The target is an OsmC family protein from Pseudomonadota.

Target sequence: MKAKISWLEGMCFEGVSESGHKIVLDGTNPGQGASPMEHVLLGAGGCSAIDVVSILEKGRQAITGCEAELNAERAENPPRVFTRIHLHFVVTGRELSEKQVARAVELSMKKYCSVIKMLEKAVEISSSFDIREA

Starting binder: NPSGRPSPEAQAILRRLRKLAKAVAEATGNMKALKEINLMLDDAERESKPVDVEIMKELIIDAIEEVIENQ

A model of the two together, with the target as the first chain:
């Protein structure tokens, strides 16, 4: 897997993936893009939410929506790494099985989400979920 | 996209799960659950990525166990 980061100006950079998708990273807050740590947090939420949706669809659940709300704590002193990340999933659908939603979250967090499995070696990871009827 | 099928080893496991689902459905009388589990098995046999086959196997086992638990 390859990617490229190019300096634009100030503390603003452009990232390009191997697939050709572009993002903006900015060390300034507020700035022209999300900070590098915000991109890491969004990657964790995106990876795990993709799993939850995929697993529920494979289980033939009538899912119509999925949100992952992430809350992270950072160390007080530089380099101010993430110390804790909590992922709260809000899953919307018709007659969703609570047992299957819990299982999908568990399978993503414990086994299938590569981003979470990488981060958990250094970060305390926790999760929760709510179900909404569509 | 690849048009592959599960490995021979995965196919053998799916065949065993199909037999188990049938036996459990007959023993419990839950033929609605068998219908749903058979649809999941059909989906699993069409999966081309090994990770997706693994997920389907776990979900199918979960579904069979739930039939047993709910009698």
């Amino acid at each position: 897997m390859k990617a490229k980061i190019s300096w634009l100006e100030g503390m603003c950079f452009e990232g390009v993936s191997e697939s050709g998708h572009k993002i903006v990273l900015d060390g300034t807050n507020p700035g022209q893009g999300a900070s590098p740590m915000e991109h890491v947090l969004l990657g964790a939420g995106g990876c795990s939410a993709i799993d939850v949706v995929s697993i529920l669809e494979k289980g033939r659940q009538a899912i119509t929506g999925c949100e992952a709300e992430l809350n992270a704590e950072r160390a007080e002193n530089p380099p101010r790494v993430f110390t804790r990340i909590h992922l709260h999933f809000v899953v919307t659908g018709r007659e969703l099985s609570e047992k299957q939603v819990a299982r999908a979250v568990e399978l993503s967090m414990k086994k299938y989400c590569s981003v979470i499995k990488m981060l958990e070696k250094a970060v305390e990871i926790s999760s929760s979920f709510d179900i909404r009827e569509a | 996209n690849p048009s592959g099928r599960p490995s021979p080893e995965a196919q053998a496991i799916l065949r065993r799960l199909r037999k188990l689902a049938k036996a459990v459905a007959e023993a419990t009388g839950n033929m609605k659950a068998l219908k749903e589990i058979n649809l999941m098995l059909d989906d699993a046999e069409r999966e081309s990525k090994p990770v997706d086959v693994e997920i389907m196997k776990e979900l199918i086992i979960d579904a069979i166990e739930e039939v047993i638990e709910n009698q």

All structures here, and the binding outcomes drawn from them, were computed rather than measured.

The first candidate, M56→F + E66→D in the binder's third helix, was predicted to improve binding. F56 lay against target K58, as the methionine had. D66 formed a salt bridge with target K99, which E66 had only grazed, while binder E47 lost its bridge to target K58. Either the new charge pair or a flat ring along the lysine's hydrocarbon stem could have helped. This became the parent, the design on which further swaps were made.

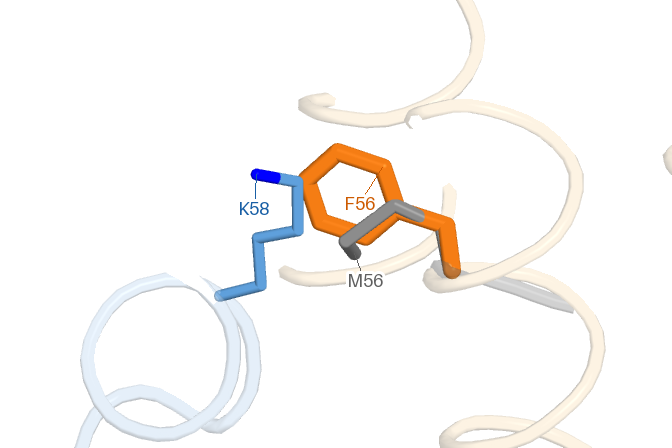
M56→F beside target K58, with the old side chain in gray, the new one in orange and the target in blue. Dashes in these pictures mark polar contacts in a single prediction; some don't hold up in repeat predictions, and the text doesn't count them.

With I55→F + L59→E, predicted binding was sharply reduced. Both original side chains had rested on target I55 and K58, with binder I55 also reaching target Y112. The candidate could not be placed reliably, so its contacts are unknown. Crowding by the ring or a charge on a greasy surface may have been responsible.

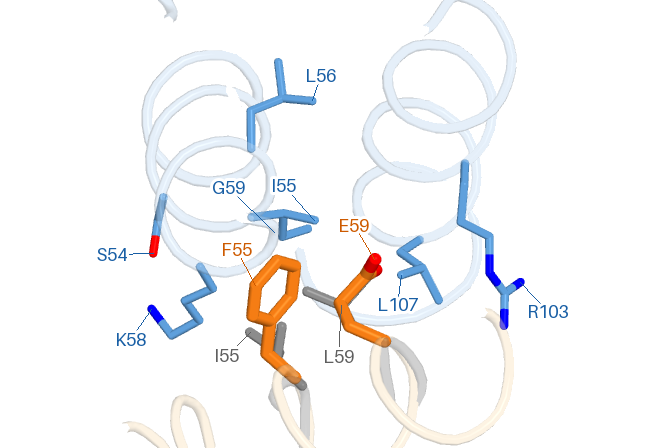
I55→F + L59→E overlaid on the parent's pose, near target I55 and K58.

E54→D + F56→M was predicted to impair binding. Binder D54 gained a salt bridge to target K111 and a hydrogen bond to Y112, which E54 had hardly touched. However, binder E58 stopped leaning on that tyrosine, and M56 met target K58 without an aromatic ring. Those losses apparently outweighed the new polar contacts, and the parent stayed.

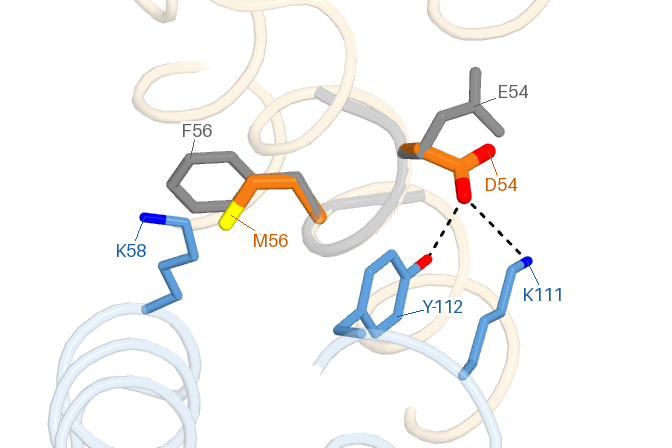
E54→D + F56→M with target K58, K111 and Y112.

Next came E58→W + E69→D, which reduced predicted binding. Binder E58 had formed salt bridges with target R103 and K111 and a hydrogen bond with Y112. Tryptophan instead lay across target R103, L107 and K111, possibly a poor trade in such a basic patch. Binder D69 also lost the glutamate's faint contact with target K99.

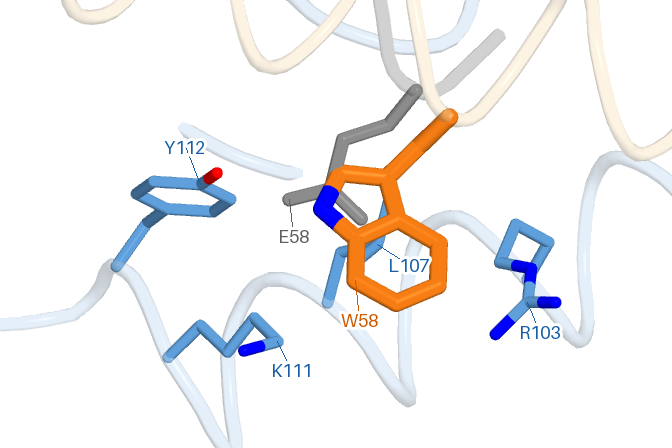
E58→W among target R103, L107, K111 and Y112.

Predicted binding fell with E36→I + F56→L. In the binder's second helix, I36 gave up a marginal contact with target R60, while L56 still sat against target K58. Leucine may have covered that lysine less well than phenylalanine, though the contacts did not settle which swap mattered.

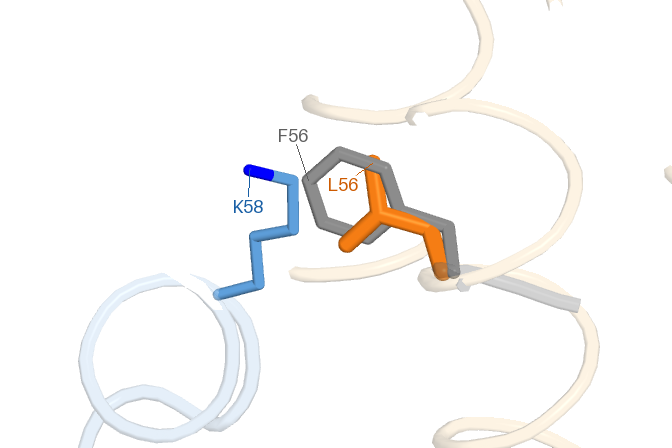
F56→L next to target K58.

I55→V + E58→G was predicted to impair binding severely. Binder V55 kept the isoleucine's target partners, I55, K58 and Y112, but G58 merely brushed target R103. Losing the acid's salt bridges and hydrogen bond with nothing in return probably hurt, and both glycine and valine are comparatively poor helix formers.

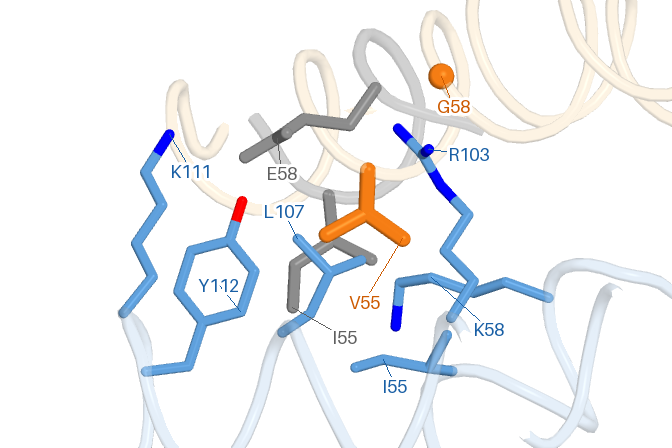
I55→V + E58→G with target I55, K58, R103, K111 and Y112.

E36→H + E58→L left predicted binding about the same. Binder L58 stayed against target Y112 but lacked the glutamate's polar bonds. Meanwhile, binder H36 settled on target R60 and hydrogen-bonded to the backbone of G59. A gain at one site may have offset a loss at the other. Neither swap was kept.

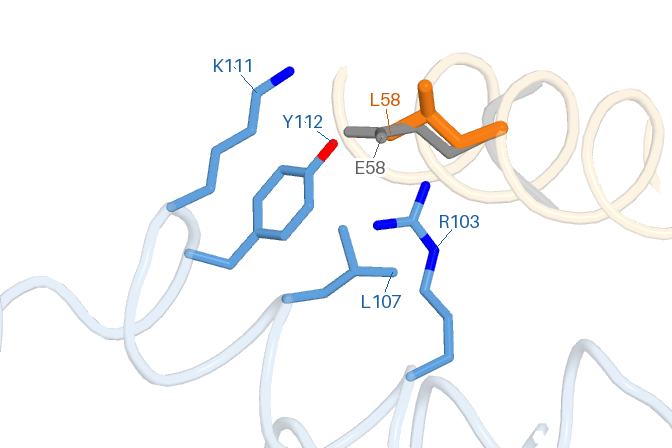
E58→L facing target R103, L107, K111 and Y112.

For F56→M + E58→L, predicted binding was greatly reduced. L58 now touched target L107, and although M56 still met target K58, binder I55 no longer did. Compared with the previous candidate, this one lacked both F56 and H36, so either might have cushioned the loss of the acid there.

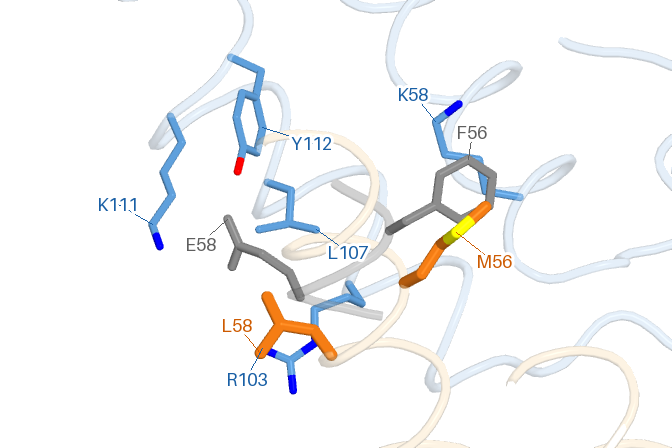
F56→M + E58→L with target K58, L107, K111 and Y112.

L39→F + D62→E brought a large drop in predicted binding. In the parent, L39 had rested on target R60 and D62 had paired with target R103. No dependable arrangement emerged for the candidate. Both swaps enlarged a contacting side chain, which may have spoiled the fit, but there were no contacts to confirm it.

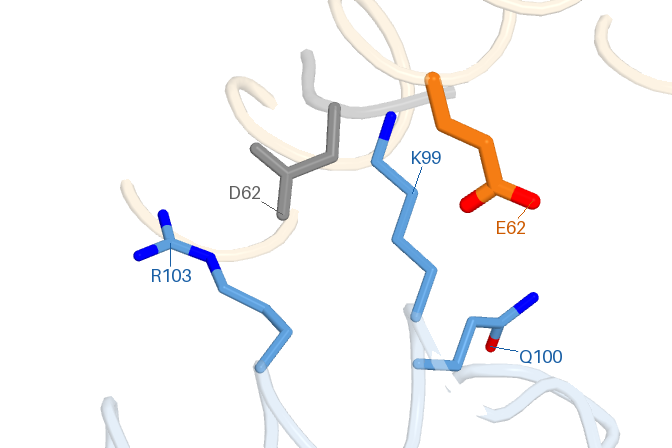
D62→E superimposed on the parent's pose, near target K99, Q100 and R103.

Predicted binding was essentially unchanged by D43→E + E54→A. Binder E43 lost the aspartate's salt bridge to target R60, but binder E36 picked one up, perhaps compensating. A54 skimmed target Y112 much as the glutamate had, suggesting that this side chain contributed little here. The parent was retained.

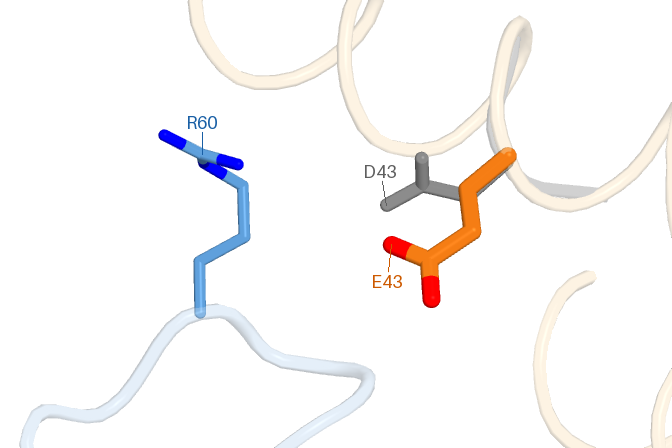
D43→E beside target R60.

The candidate M40→L + E58→D was predicted to improve binding. D58 kept the links to target K111 and Y112, gave up the bridge to R103 and gained contact with L107. Binder E54 now nestled against target Y112 and made a backbone hydrogen bond to it, so the shorter acid may have let the helix sit closer. L40 only grazed target K58 and G59, whereas M40 had leaned on R60. Both swaps went into the new parent, their separate effects unknown.

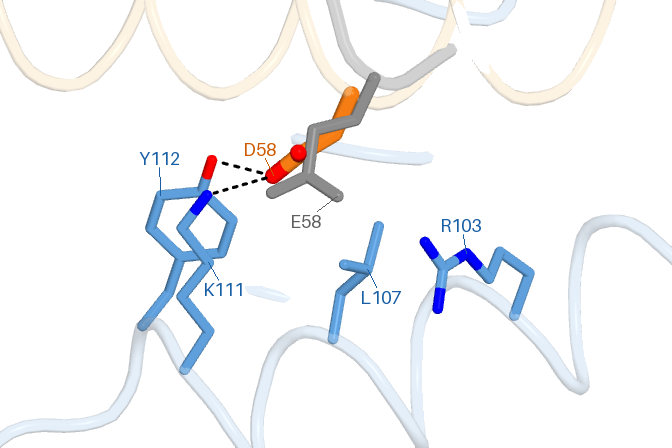
E58→D among target R103, L107, K111 and Y112.

After I55→M + D58→Q, predicted binding was much reduced. The parent's I55 had fitted against target I55, K58 and Y112, and its D58 had paired with target K111. The candidate's placement was too uncertain to read. Trading a branched side chain for a flexible one while removing a charge plausibly loosened the center of the interface.

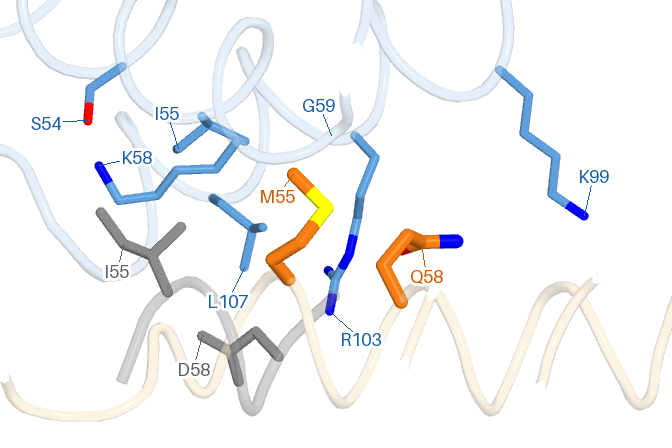
I55→M + D58→Q laid over the parent's pose, with target I55, K58, R103 and L107.

L40→V + D66→E made no real difference to predicted binding and was not carried forward. V40 remained on the fringe, near target K58 and R60, and E66 preserved the salt bridge to target K99. Either acid seemed adequate, which hints that F56 mattered more in the first candidate.

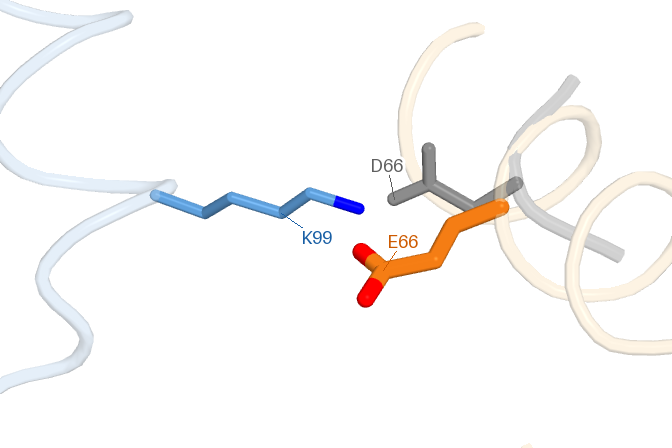
D66→E next to target K99.

With D52→S + L59→V, predicted binding was improved. S52 surrendered a salt bridge to target K58, and V59 only skimmed target I55, K58 and G59, where leucine had pressed on the lysine. The gains appeared elsewhere: binder L40 settled onto target G59 and R60, and binder E69 bridged to target K99. Smaller side chains may have allowed the helices to seat better. This pair became part of the parent.

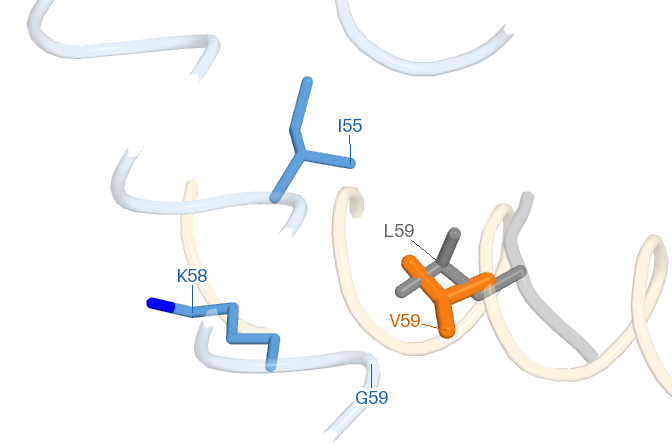
L59→V with target I55, K58 and G59.

F56→M + K57→I was predicted to impair binding heavily. M56 still lay on target K58, binder position 57 had no lasting target contact before or after, and binder E54 even gained a bridge to target K111. The contacts did not explain the drop, although it matched the earlier candidates that removed F56.

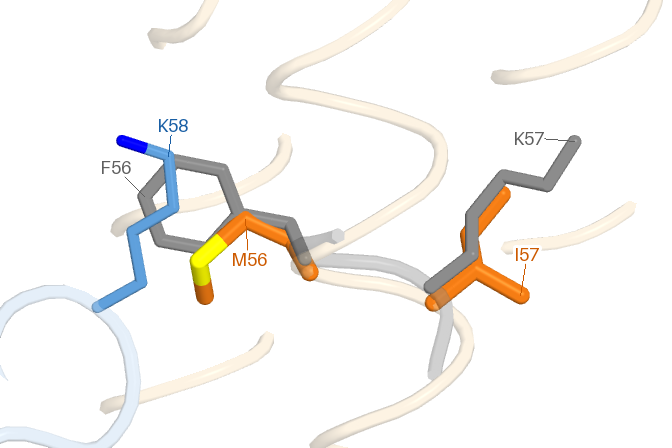
F56→M + K57→I near target K58.

Predicted binding was reduced for L39→A + L40→H. Binder H40 kept contact with target G59 and R60 and added a hydrogen bond to the backbone of K58, but A39 scarcely reached the arginine. The lost leucine surface against target R60 may have been worth more than the new bond.

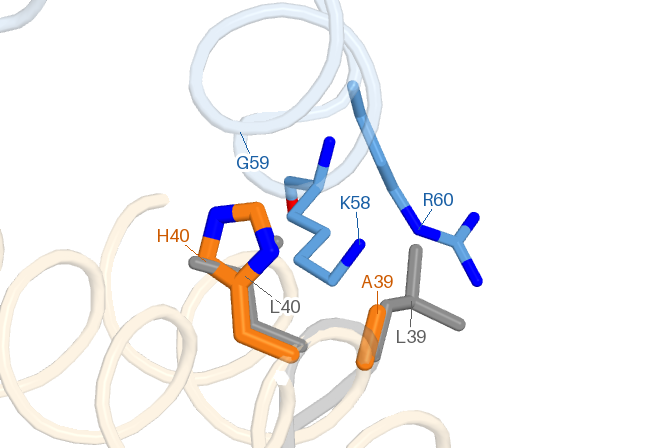
L39→A + L40→H beside target K58, G59 and R60.

I55→L + D58→P lowered predicted binding steeply. The parent's residues had both engaged target Y112, with D58 also bridging to target K111, whereas the candidate had no trustworthy placement. Proline removes the acid and tends to break a helix, making it a likely culprit, though the leucine's different shape could also have contributed.

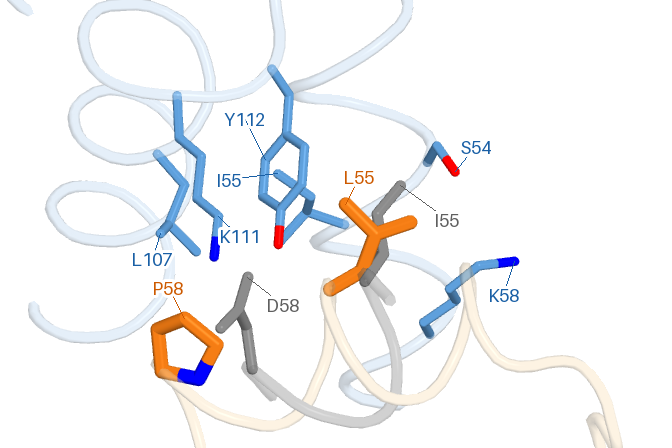
I55→L + D58→P overlaid on the parent's pose, with target I55, K58, K111 and Y112.

V51→N + D58→F was predicted to impair binding by a wide margin. Binder N51 lost the valine's contact with target Y112, and binder E54 also stopped resting on that ring. F58 touched target K111 and Y112 but could supply neither the salt bridge nor the hydrogen bond. The tyrosine probably lost useful nonpolar and polar partners together.

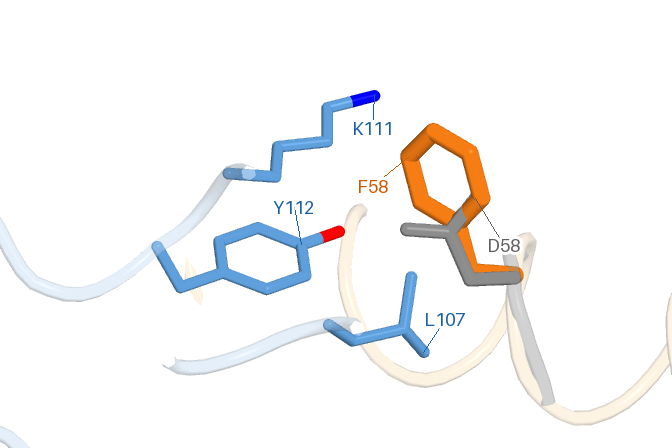
D58→F facing target L107, K111 and Y112.

The best design overall was the parent produced by D52→S + L59→V. It carried M40→L + D52→S + M56→F + E58→D + L59→V + E66→D relative to the start, with greatly improved predicted binding and a confidently modelled interface.

Final binder: NPSGRPSPEAQAILRRLRKLAKAVAEATGNMKALKEINLLLDDAERESKPVSVEIFKDVIIDAIEDVIENQ

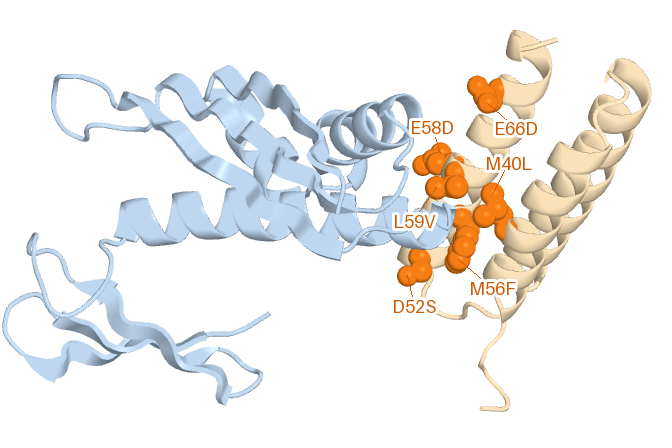
The final complex, with the target in pale blue, the binder in pale orange and side chains that differ from the start as orange spheres.

Since swaps always came in pairs, preferences at single positions are inferences. The predictions favor a nonpolar center on the binder's third helix: V51 against target Y112, isoleucine at 55 against target I55, K58 and Y112, and phenylalanine at 56 along target K58. Beside it they favor acids facing the target's basic residues, with D58 meeting target K111 and Y112, D62 meeting target R103, and E69 plus either acid at 66 meeting target K99. On the second helix, leucines at 39 and 40 and an acid at 43 suit the target's G59 and R60, while smaller side chains at binder 52 and 59 did well together.

The predictions argue against replacing binder I55 or F56, resizing L39, or putting glycine, proline or an aromatic residue at binder 58, since every candidate that did so fared worse. They also caution against chasing individual salt bridges, as candidates gained one and fell behind, while others gave one up and came out ahead.